# Mutating a minibinder against a Vibrio acetyltransferase

The target was a GNAT family N-acetyltransferase from Vibrio parahaemolyticus. Its site consisted of several strands and neighbouring loops, with hydrophobic side chains lying among acidic and basic ones.

Target sequence: MHTLQAHKKTREMKTSPLITKEAMGNELISRNFGKRDEKMKLQTVTYSESNELFAVFKQYMMPTIDGAIGWDEDFQFDGFVENIKRDWFRWLIVRNEKAGLVCFRTIESRIHIHLLIVFHPFQRQGLARQFFRLIESKHKSKCLSLSSLKNNKIAIYMYTKYGFKVIAEDEHFYSFIKFNTNREVP

Starting sequence of the 87-residue helical minibinder: MTKEEAKIVAYILLEVYFSAKFRLKYLEESGSDDEERKKILKEYAEDVKKKILKIMRKYDLLKYFASKSSSSSNDNAAVYALYLFLF

Computed backbone of the complex, before any changes:
Amino acid sequence: MHTLQAHKKTREMKTSPLITKEAMGNELISRNFGKRDEKMKLQTVTYSESNELFAVFKQYMMPTIDGAIGWDEDFQFDGFVENIKRDWFRWLIVRNEKAGLVCFRTIESRIHIHLLIVFHPFQRQGLARQFFRLIESKHKSKCLSLSSLKNNKIAIYMYTKYGFKVIAEDEHFYSFIKFNTNREVP
Amino acid sequence: MTKEEAKIVAYILLEVYFSAKFRLKYLEESGSDDEERKKILKEYAEDVKKKILKIMRKYDLLKYFASKSSSSSNDNAAVYALYLFLF
């Protein structure tokens, strides 16, 4: 019937609070003492770690979601379980430490980013930009997409500065896309 | 914008359009008296619908979406099929 997958997609988009929460900027206190050569790595989230994913999501996203549409724990947990797969999560690893949590998947010709969290000690060090560059370098034929709550002004500013463009909006969200122009020559 | 990029944009806009239509339907069926929100949702949905139709016409995408919606190996076939509800 015309509604089953459309219904699930509509609920995910309508109720999905997955947005990035990182302010672009220079943090005057940095853990990068004496080291210059850091490659960001994406590490698989293990089965034993999976029970912590919602707790991390709640810790970093609840204030923004509550300020926009109100936080309903059961609603958010159900949406998280129904719409998000563990295989889409990766730890951001910088200097052999977990610096954040990301959730993304390939949808046809794009990488959709459901969640991008940079942990507090690592914020304002350009890690979100580093992640975007990493994904684009590994997937040169694919563009990036994501959604952001409209009240998340810092994230919106960062996406726009990186080159994301708004292609749609509704009452709570902007939908963003960034085409990977490094592949197109003339 | 290239045709390949237009395919991606149209797909995303279909998802956005039907999310707005579904939310509007929910408000109408629940008896909500929030007429301003209903109006806002209607306007968002119509704006997105116009964008989808313009892109599909300019880049000749109907055949592409029809093909992807009927593919048995495409996990996203239902989203591609949503284009049928624009007409």
């Amino acid at each position: 019937m015309h509604t089953l997958q459309a219904h699930k997609k509509t609920r995910e988009m309508k109720t999905s609070p997955l947005i990035t929460k990182e302010a672009m900027g220079n943090e005057l206190i940095s853990r990068n003492f004496g080291k210059r050569d850091e490659k960001m790595k994406l590490q698989t989230v293990t089965y034993s770690e999976s029970n912590e994913l919602f707790a991390v999501f709640k810790q970093y996203m609840m204030p923004t979601i509550d300020g926009a549409i109100g936080w309903d724990e059961d609603f958010q947990f159900d949406g998280f379980v129904e719409n998000i797969k563990r295989d889409w999560f990766r730890w951001l690893i910088v200097r052999n430490e977990k610096a954040g949590l990301v959730c993304f998947r390939t949808i046809e010709s794009r990488i959709h980013i459901h969640l991008l969290i940079v942990f507090h000690p690592f914020q304002r060090q350009g890690l979100a930009r580093q992640f975007f560059r990493l994904i684009e370098s590994k997937h040169k034929s694919k563009c990036l997409s994501l959604s952001s709550l409209k009240n998340n002004k810092i994230a919106i500013y960062m996406y726009t500065k990186y080159g994301f463009k708004v292609i749609a909006e509704d009452e709570h969200f902007y939908s963003f896309i960034k085409f990977n122009t490094n592949r197109e020559v003339p | 914008m290239t045709k390949e990029e237009a395919k991606i944009v149209a797909y995303i806009l279909l998802e956005v359009y039907f999310s707005a239509k579904f939310r509007l339907k929910y408000l109408e069926e629940s008896g909500s008296d929030d007429e301003e929100r209903k109006k806002i949702l209607k306007e968002y949905a119509e704006d997105v619908k116009k964008k989808i139709l313009k892109i599909m016409r300019k880049y000749d995408l109907l055949k592409y979406f029809a093909s992807k919606s009927s593919s048995s190996s495409n996990d996203n076939a239902a989203v591609y099929a949503l284009y049928l509800f624009l007409f």

Nothing here was measured; every structure and every effect on binding was computed. In the starting model, binder helix 1 made most of the contacts, running past target Phe179, Arg110, Ile167 and Asp170. Each step mutated the parent sequence, meaning the best binder up to that point.

## Step 1: Glu15 to Asp

The binder was changed by mutating Glu15 to Asp, and predicted binding was severely impaired. On helix 1, Glu15 had formed salt bridges with target Lys9 and Arg110, whereas the mutant could not be placed reliably. Aspartate keeps the charge but is one methylene shorter, so reach probably mattered. Glu15 stayed.

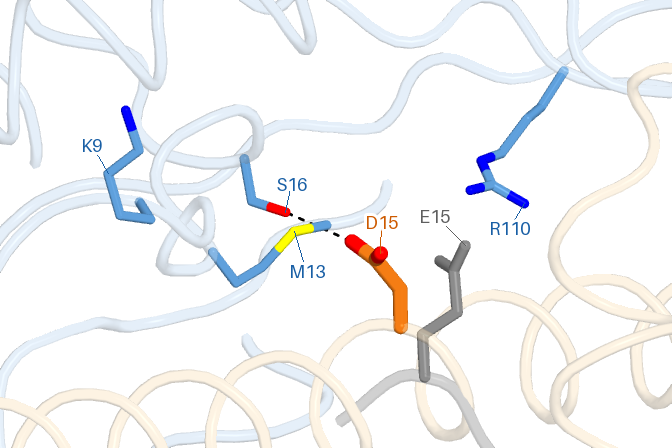
Binder Glu15 to Asp, with the old side chain in gray, the new one in orange, and target residues, including Lys9 and Arg110, in blue. These views use one predicted model apiece and draw its polar contacts as dashes; only those that persist from model to model count as bonds in the text.

## Step 2: Ala20 to Leu

The binder with Ala20 to Leu was predicted to outbind the parent sequence. Alanine at this helix 1 position had made no lasting contact, but leucine rested against target Asp170, and binder Val9 gained contact with target Ile167. The larger side chain presumably filled space beside the acidic loop. This became the parent sequence.

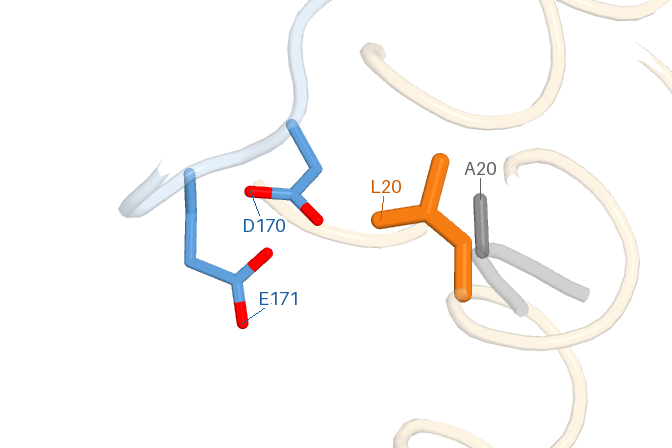
Binder Ala20 to Leu beside target Asp170 and Glu171.

## Step 3: Phe22 to Lys, Tyr44 to Leu, Asn74 to Asp

The complex bearing Phe22 to Lys, Tyr44 to Leu and Asn74 to Asp was modelled as looser than the parent complex. Binder residue 22 lost its packing against target His7, while binder loop residue 74 remained free of the target. On helix 2, Leu44 still met target Asp170 and Glu171, but lacked the tyrosine's contact with Glu169 and hydrogen bond to Lys150. Losing either aromatic ring could have contributed, and none of the mutations was kept.

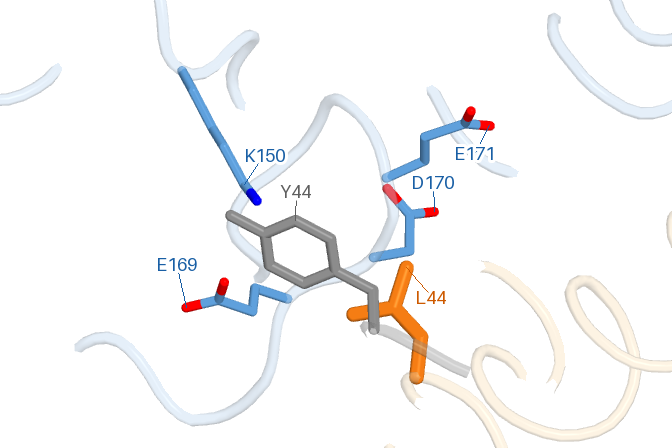
Binder Tyr44 to Leu with target Lys150, Glu169, Asp170 and Glu171.

## Step 4: Glu5 to Trp

Mutating Glu5 to Trp, early in helix 1, impaired predicted binding. Tryptophan retained the contact with target Phe179 and also lay against Arg183. However, the binder shifted, and its Tyr11 and Asn76 lost their packing against target Ile107 and Glu108, respectively. A bulky neutral ring may have suited the nearby arginine less well than an acid, and it was dropped.

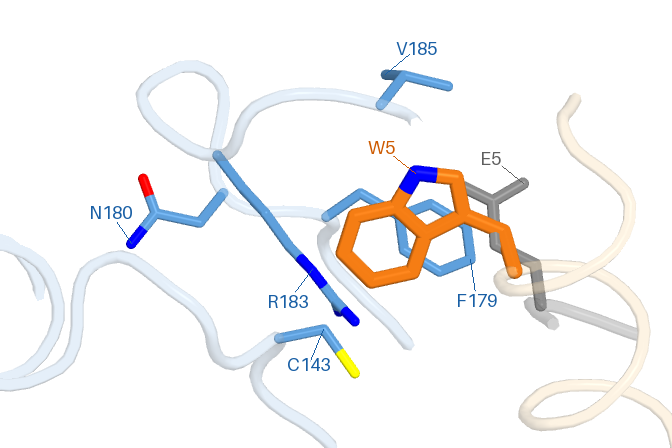
Binder Glu5 to Trp near target Cys143, Phe179 and Arg183.

## Step 5: Leu13 to Ile

The binder with Leu13 to Ile roughly matched the parent sequence in predicted binding. This helix 1 leucine had packed against target Ala168, while isoleucine only grazed Ile167 and Ala168. The binder also moved and lost polar contacts with target Glu108, apparently at little cost. The parent sequence was unchanged.

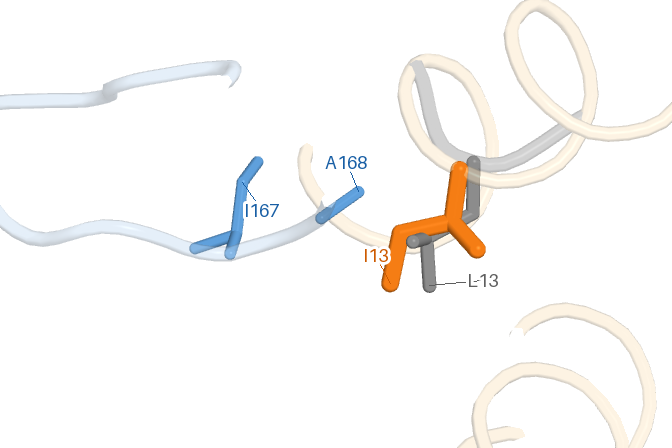
Binder Leu13 to Ile beside target Ile167 and Ala168.

## Step 6: Ile12 to Gln, Phe18 to Ser, Arg23 to Lys

With Ile12 to Gln, Phe18 to Ser and Arg23 to Lys, all on helix 1, the complex was expected to be far looser. Gln12 preserved packing against target Arg110 and Ile167, reached Ile177 and hydrogen-bonded to the Phe176 backbone. Binder Lys23 kept the salt bridge to target Asp170 but lost that to Glu171, and binder residue 18 had no stable contact in either form. Burying a polar amide or losing the bridge may have outweighed the gains, though neither was tested alone. The set was discarded.

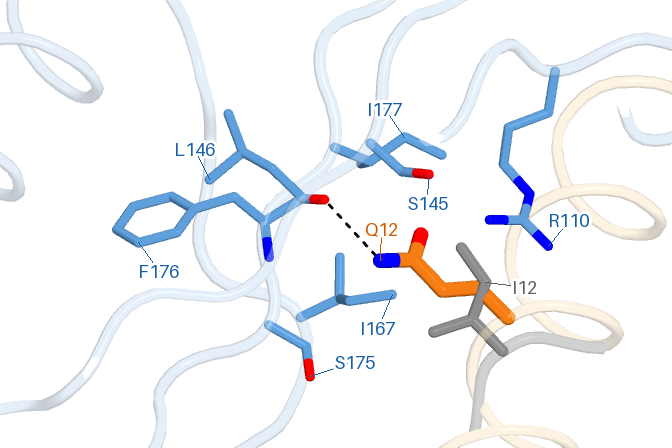
Binder Ile12 to Gln among target residues including Arg110, Ile167, Phe176 and Ile177.

## Step 7: Leu13 to Arg, Leu41 to Ile, Arg57 to Lys

The binder received Leu13 to Arg, Leu41 to Ile and Arg57 to Lys, and predicted binding was enhanced. Arg13 traded packing against target Ala168 for a hydrogen bond to the Ile167 backbone. On helix 2, Ile41 only brushed target Glu171, where leucine had packed, and residue 57 stayed out of the interface. The binder shifted, giving up contacts from its Tyr11 and Asn76. A long hydrogen-bond donor reaching the strand was a plausible source of the gain, but its share was not isolated. All three mutations entered the parent sequence.

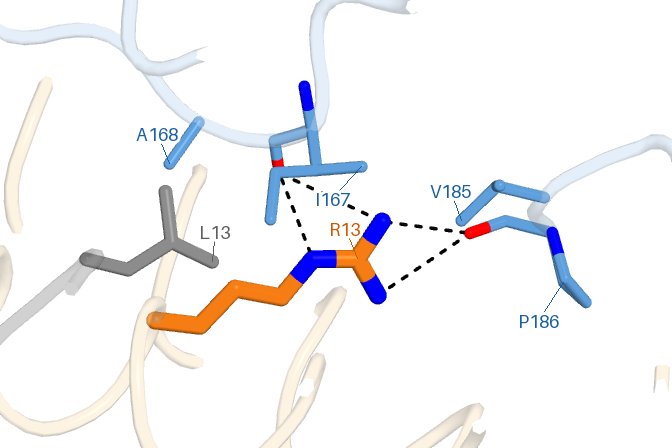
Binder Leu13 to Arg with target Ile167, Ala168, Val185 and Pro186.

## Step 8: Glu5 to Gln, Tyr11 to Glu, Ser72 to Gly

The binder with Glu5 to Gln, Tyr11 to Glu and Ser72 to Gly was predicted to fall far short of the parent sequence. No dependable arrangement emerged. In the new parent complex, binder Glu5 lay against target Phe179 and formed a salt bridge with Arg183, while binder Tyr11 scarcely reached the target and loop residue Ser72 made no lasting contact. That made the lost charge a suspect, without excluding the other mutations. None was retained.

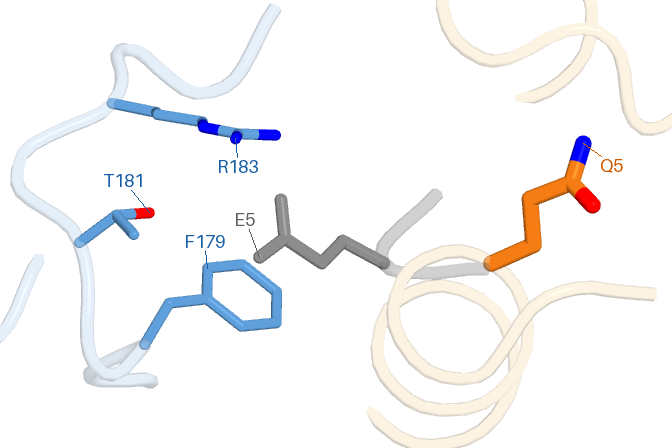
Binder Glu5 to Gln, overlaid on the parent pose, with target Phe179, Thr181 and Arg183.

## Step 9: Glu5 to Gln

The complex bearing Glu5 to Gln alone was computed to be much looser, with no well-defined position for the binder. Glutamine has nearly the shape of glutamate but no charge, which pointed to the salt bridge with target Arg183. This reading also fitted the setback with neutral tryptophan. Glu5 was kept.

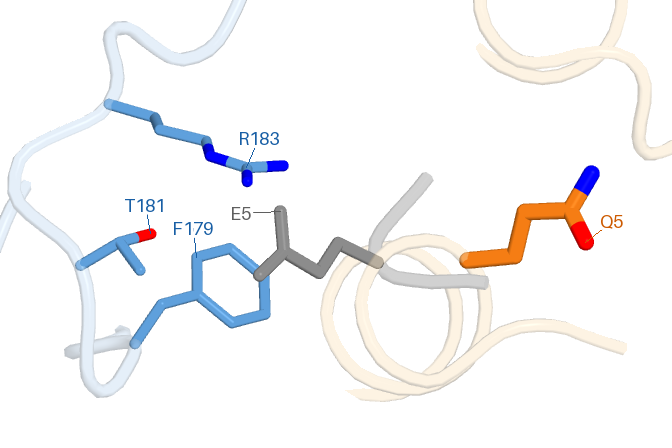
Binder Glu5 to Gln, placed on the parent pose beside target Phe179, Thr181 and Arg183.

## Step 10: Asp47 to Lys

Changing Asp47 to Lys had essentially no net effect on predicted binding. The binder moved, but neither side chain at this helix 2 position engaged the target, which probably explained why reversing the charge was tolerated. The mutation was not carried forward.

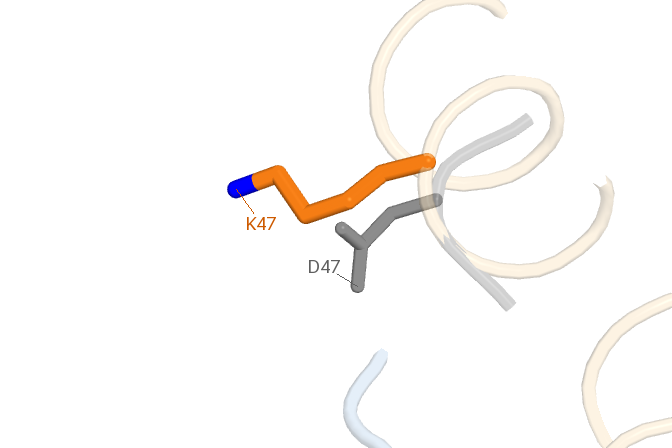
Binder Asp47 to Lys, with no target residue near enough to show.

## Step 11: Glu5 to Gln, Ser69 to Val, Asn76 to Glu

The binder with Glu5 to Gln, Ser69 to Val and Asn76 to Glu was predicted to underperform the parent sequence badly, and its placement was uncertain. Ser69 on helix 3 and Asn76 on helix 4 had no persistent target contacts in the parent complex. Since Gln5 alone had produced such a loss, little could be learned about its companions. All were dropped.

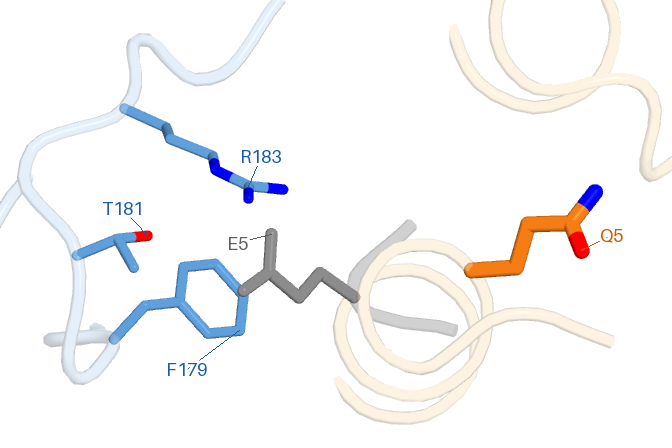
Binder Glu5 to Gln, superimposed on the parent pose near target Phe179, Thr181 and Arg183.

## Step 12: Glu5 to Gln, Val48 to Ala, Val79 to Lys

The complex with Glu5 to Gln, Val48 to Ala and Val79 to Lys was expected to be far looser, and its geometry could not be trusted. Val48 on helix 2 had only skimmed target Ala168, and Val79 on helix 4 had sat outside the interface. Replacing them might have disturbed the binder's own packing, but neutralizing its Glu5 was explanation enough. The parent sequence stood.

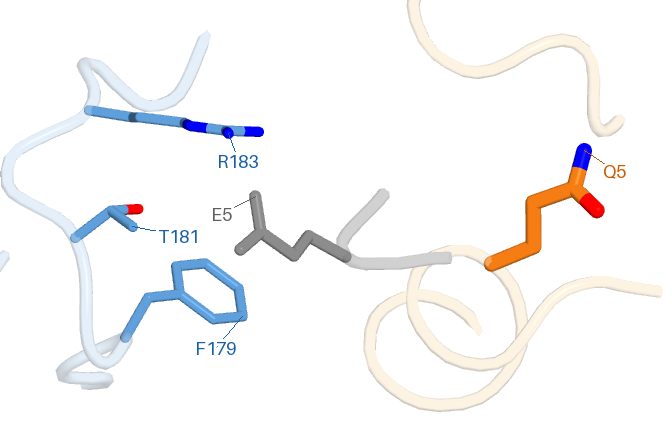
Binder Glu5 to Gln, mapped onto the parent pose with target Phe179, Thr181 and Arg183.

## Step 13: Arg23 to Leu

Mutating Arg23 to Leu greatly impaired predicted binding and left no convincing model of the complex. From helix 1, the arginine had bridged target Asp170 and Glu171. Leucine can pair with neither, and lysine in step 6 had reached only Asp170, so the broad guanidinium group seemed especially suited to these adjacent acids. Arg23 stayed.

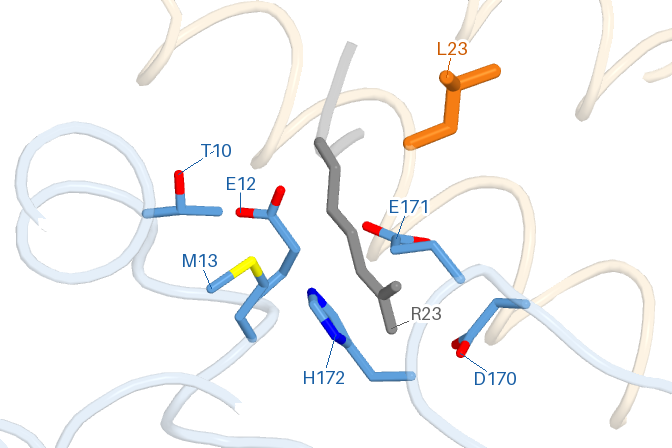
Binder Arg23 to Leu, overlaid on the parent pose, with target residues including Asp170, Glu171 and His172.

## Step 14: Ser19 to Met, Phe22 to Tyr, Asn74 to Trp

The binder with Ser19 to Met, Phe22 to Tyr and Asn74 to Trp fell far below the parent sequence in predicted binding and could not be positioned with confidence. Neither the two helix 1 residues nor the loop asparagine held the target steadily in the parent complex, so the contacts did not explain the loss. All three side chains grew, making crowding one possibility. The set was rejected.

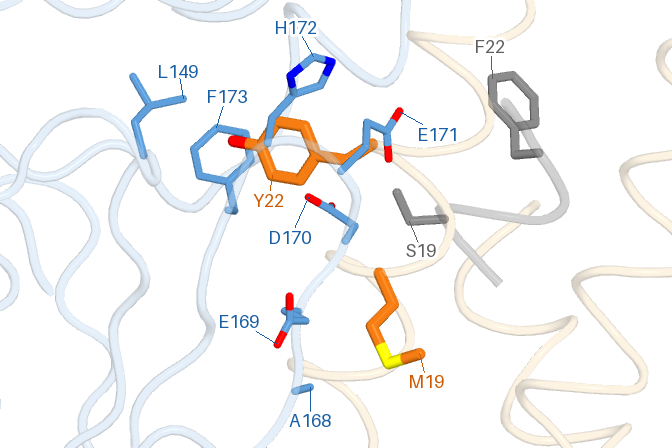
Binder Ser19 to Met and Phe22 to Tyr, laid onto the parent pose near target Leu149 and Ala168 through Phe173.

## Step 15: Ser30 to Ile

The complex bearing Ser30 to Ile was predicted to be about as tight as the parent complex. Neither residue at this helix 1 position made a stable target contact. As the binder shifted, its Ile8 gained packing against target Ser109 and its Glu5 lost the bridge to target Arg183. The value of that glutamate may therefore have rested on its charge more broadly than on one fixed pairing. The mutation was not adopted.

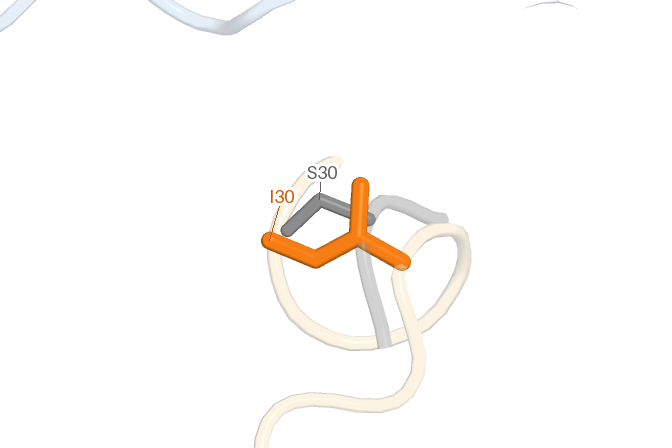
Binder Ser30 to Ile, with no target residue close enough to draw.

## The best design and what the target favored

The best design came from step 7 and carried Leu13 to Arg, Ala20 to Leu, Leu41 to Ile and Arg57 to Lys. It was predicted to bind far better than the starting design, through a confidently modelled interface.

Final sequence: MTKEEAKIVAYIRLEVYFSLKFRLKYLEESGSDDEERKKIIKEYAEDVKKKILKIMKKYDLLKYFASKSSSSSNDNAAVYALYLFLF

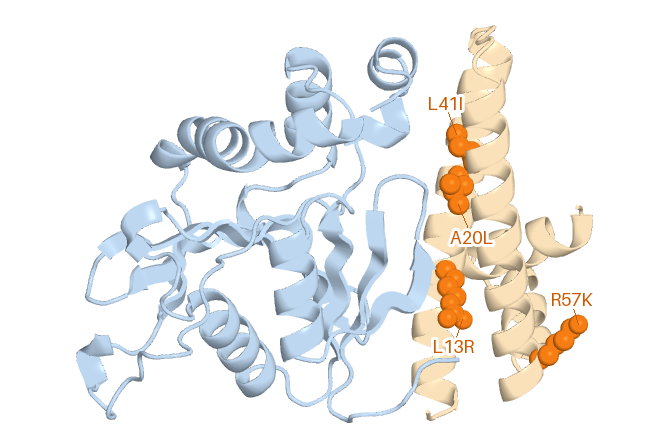
The whole final complex, with the target in pale blue, the binder in pale orange and the mutated side chains as orange spheres.

The predictions favored a binder whose helix 1 matched the target's charges: glutamate at position 5 near target Arg183, glutamate at 15 against target Arg110, and arginine at 23 across target Asp170 and Glu171. Between these, hydrophobic binder residues Ile8, Val9, Ile12 and Val16 covered target Cys143, Phe179, Ile167 and Ala168, and leucine was preferred to alanine at binder position 20. Binder Arg13 and Tyr44 added hydrogen bonds to the target's Ile167 backbone and Lys150, respectively, although their support came only from combined mutations.

The predictions argued against neutralizing binder Glu5, shortening Glu15 or making Arg23 hydrophobic. More tentatively, they discouraged a polar residue at binder position 12 and added bulk at 19, 22 and 74 together.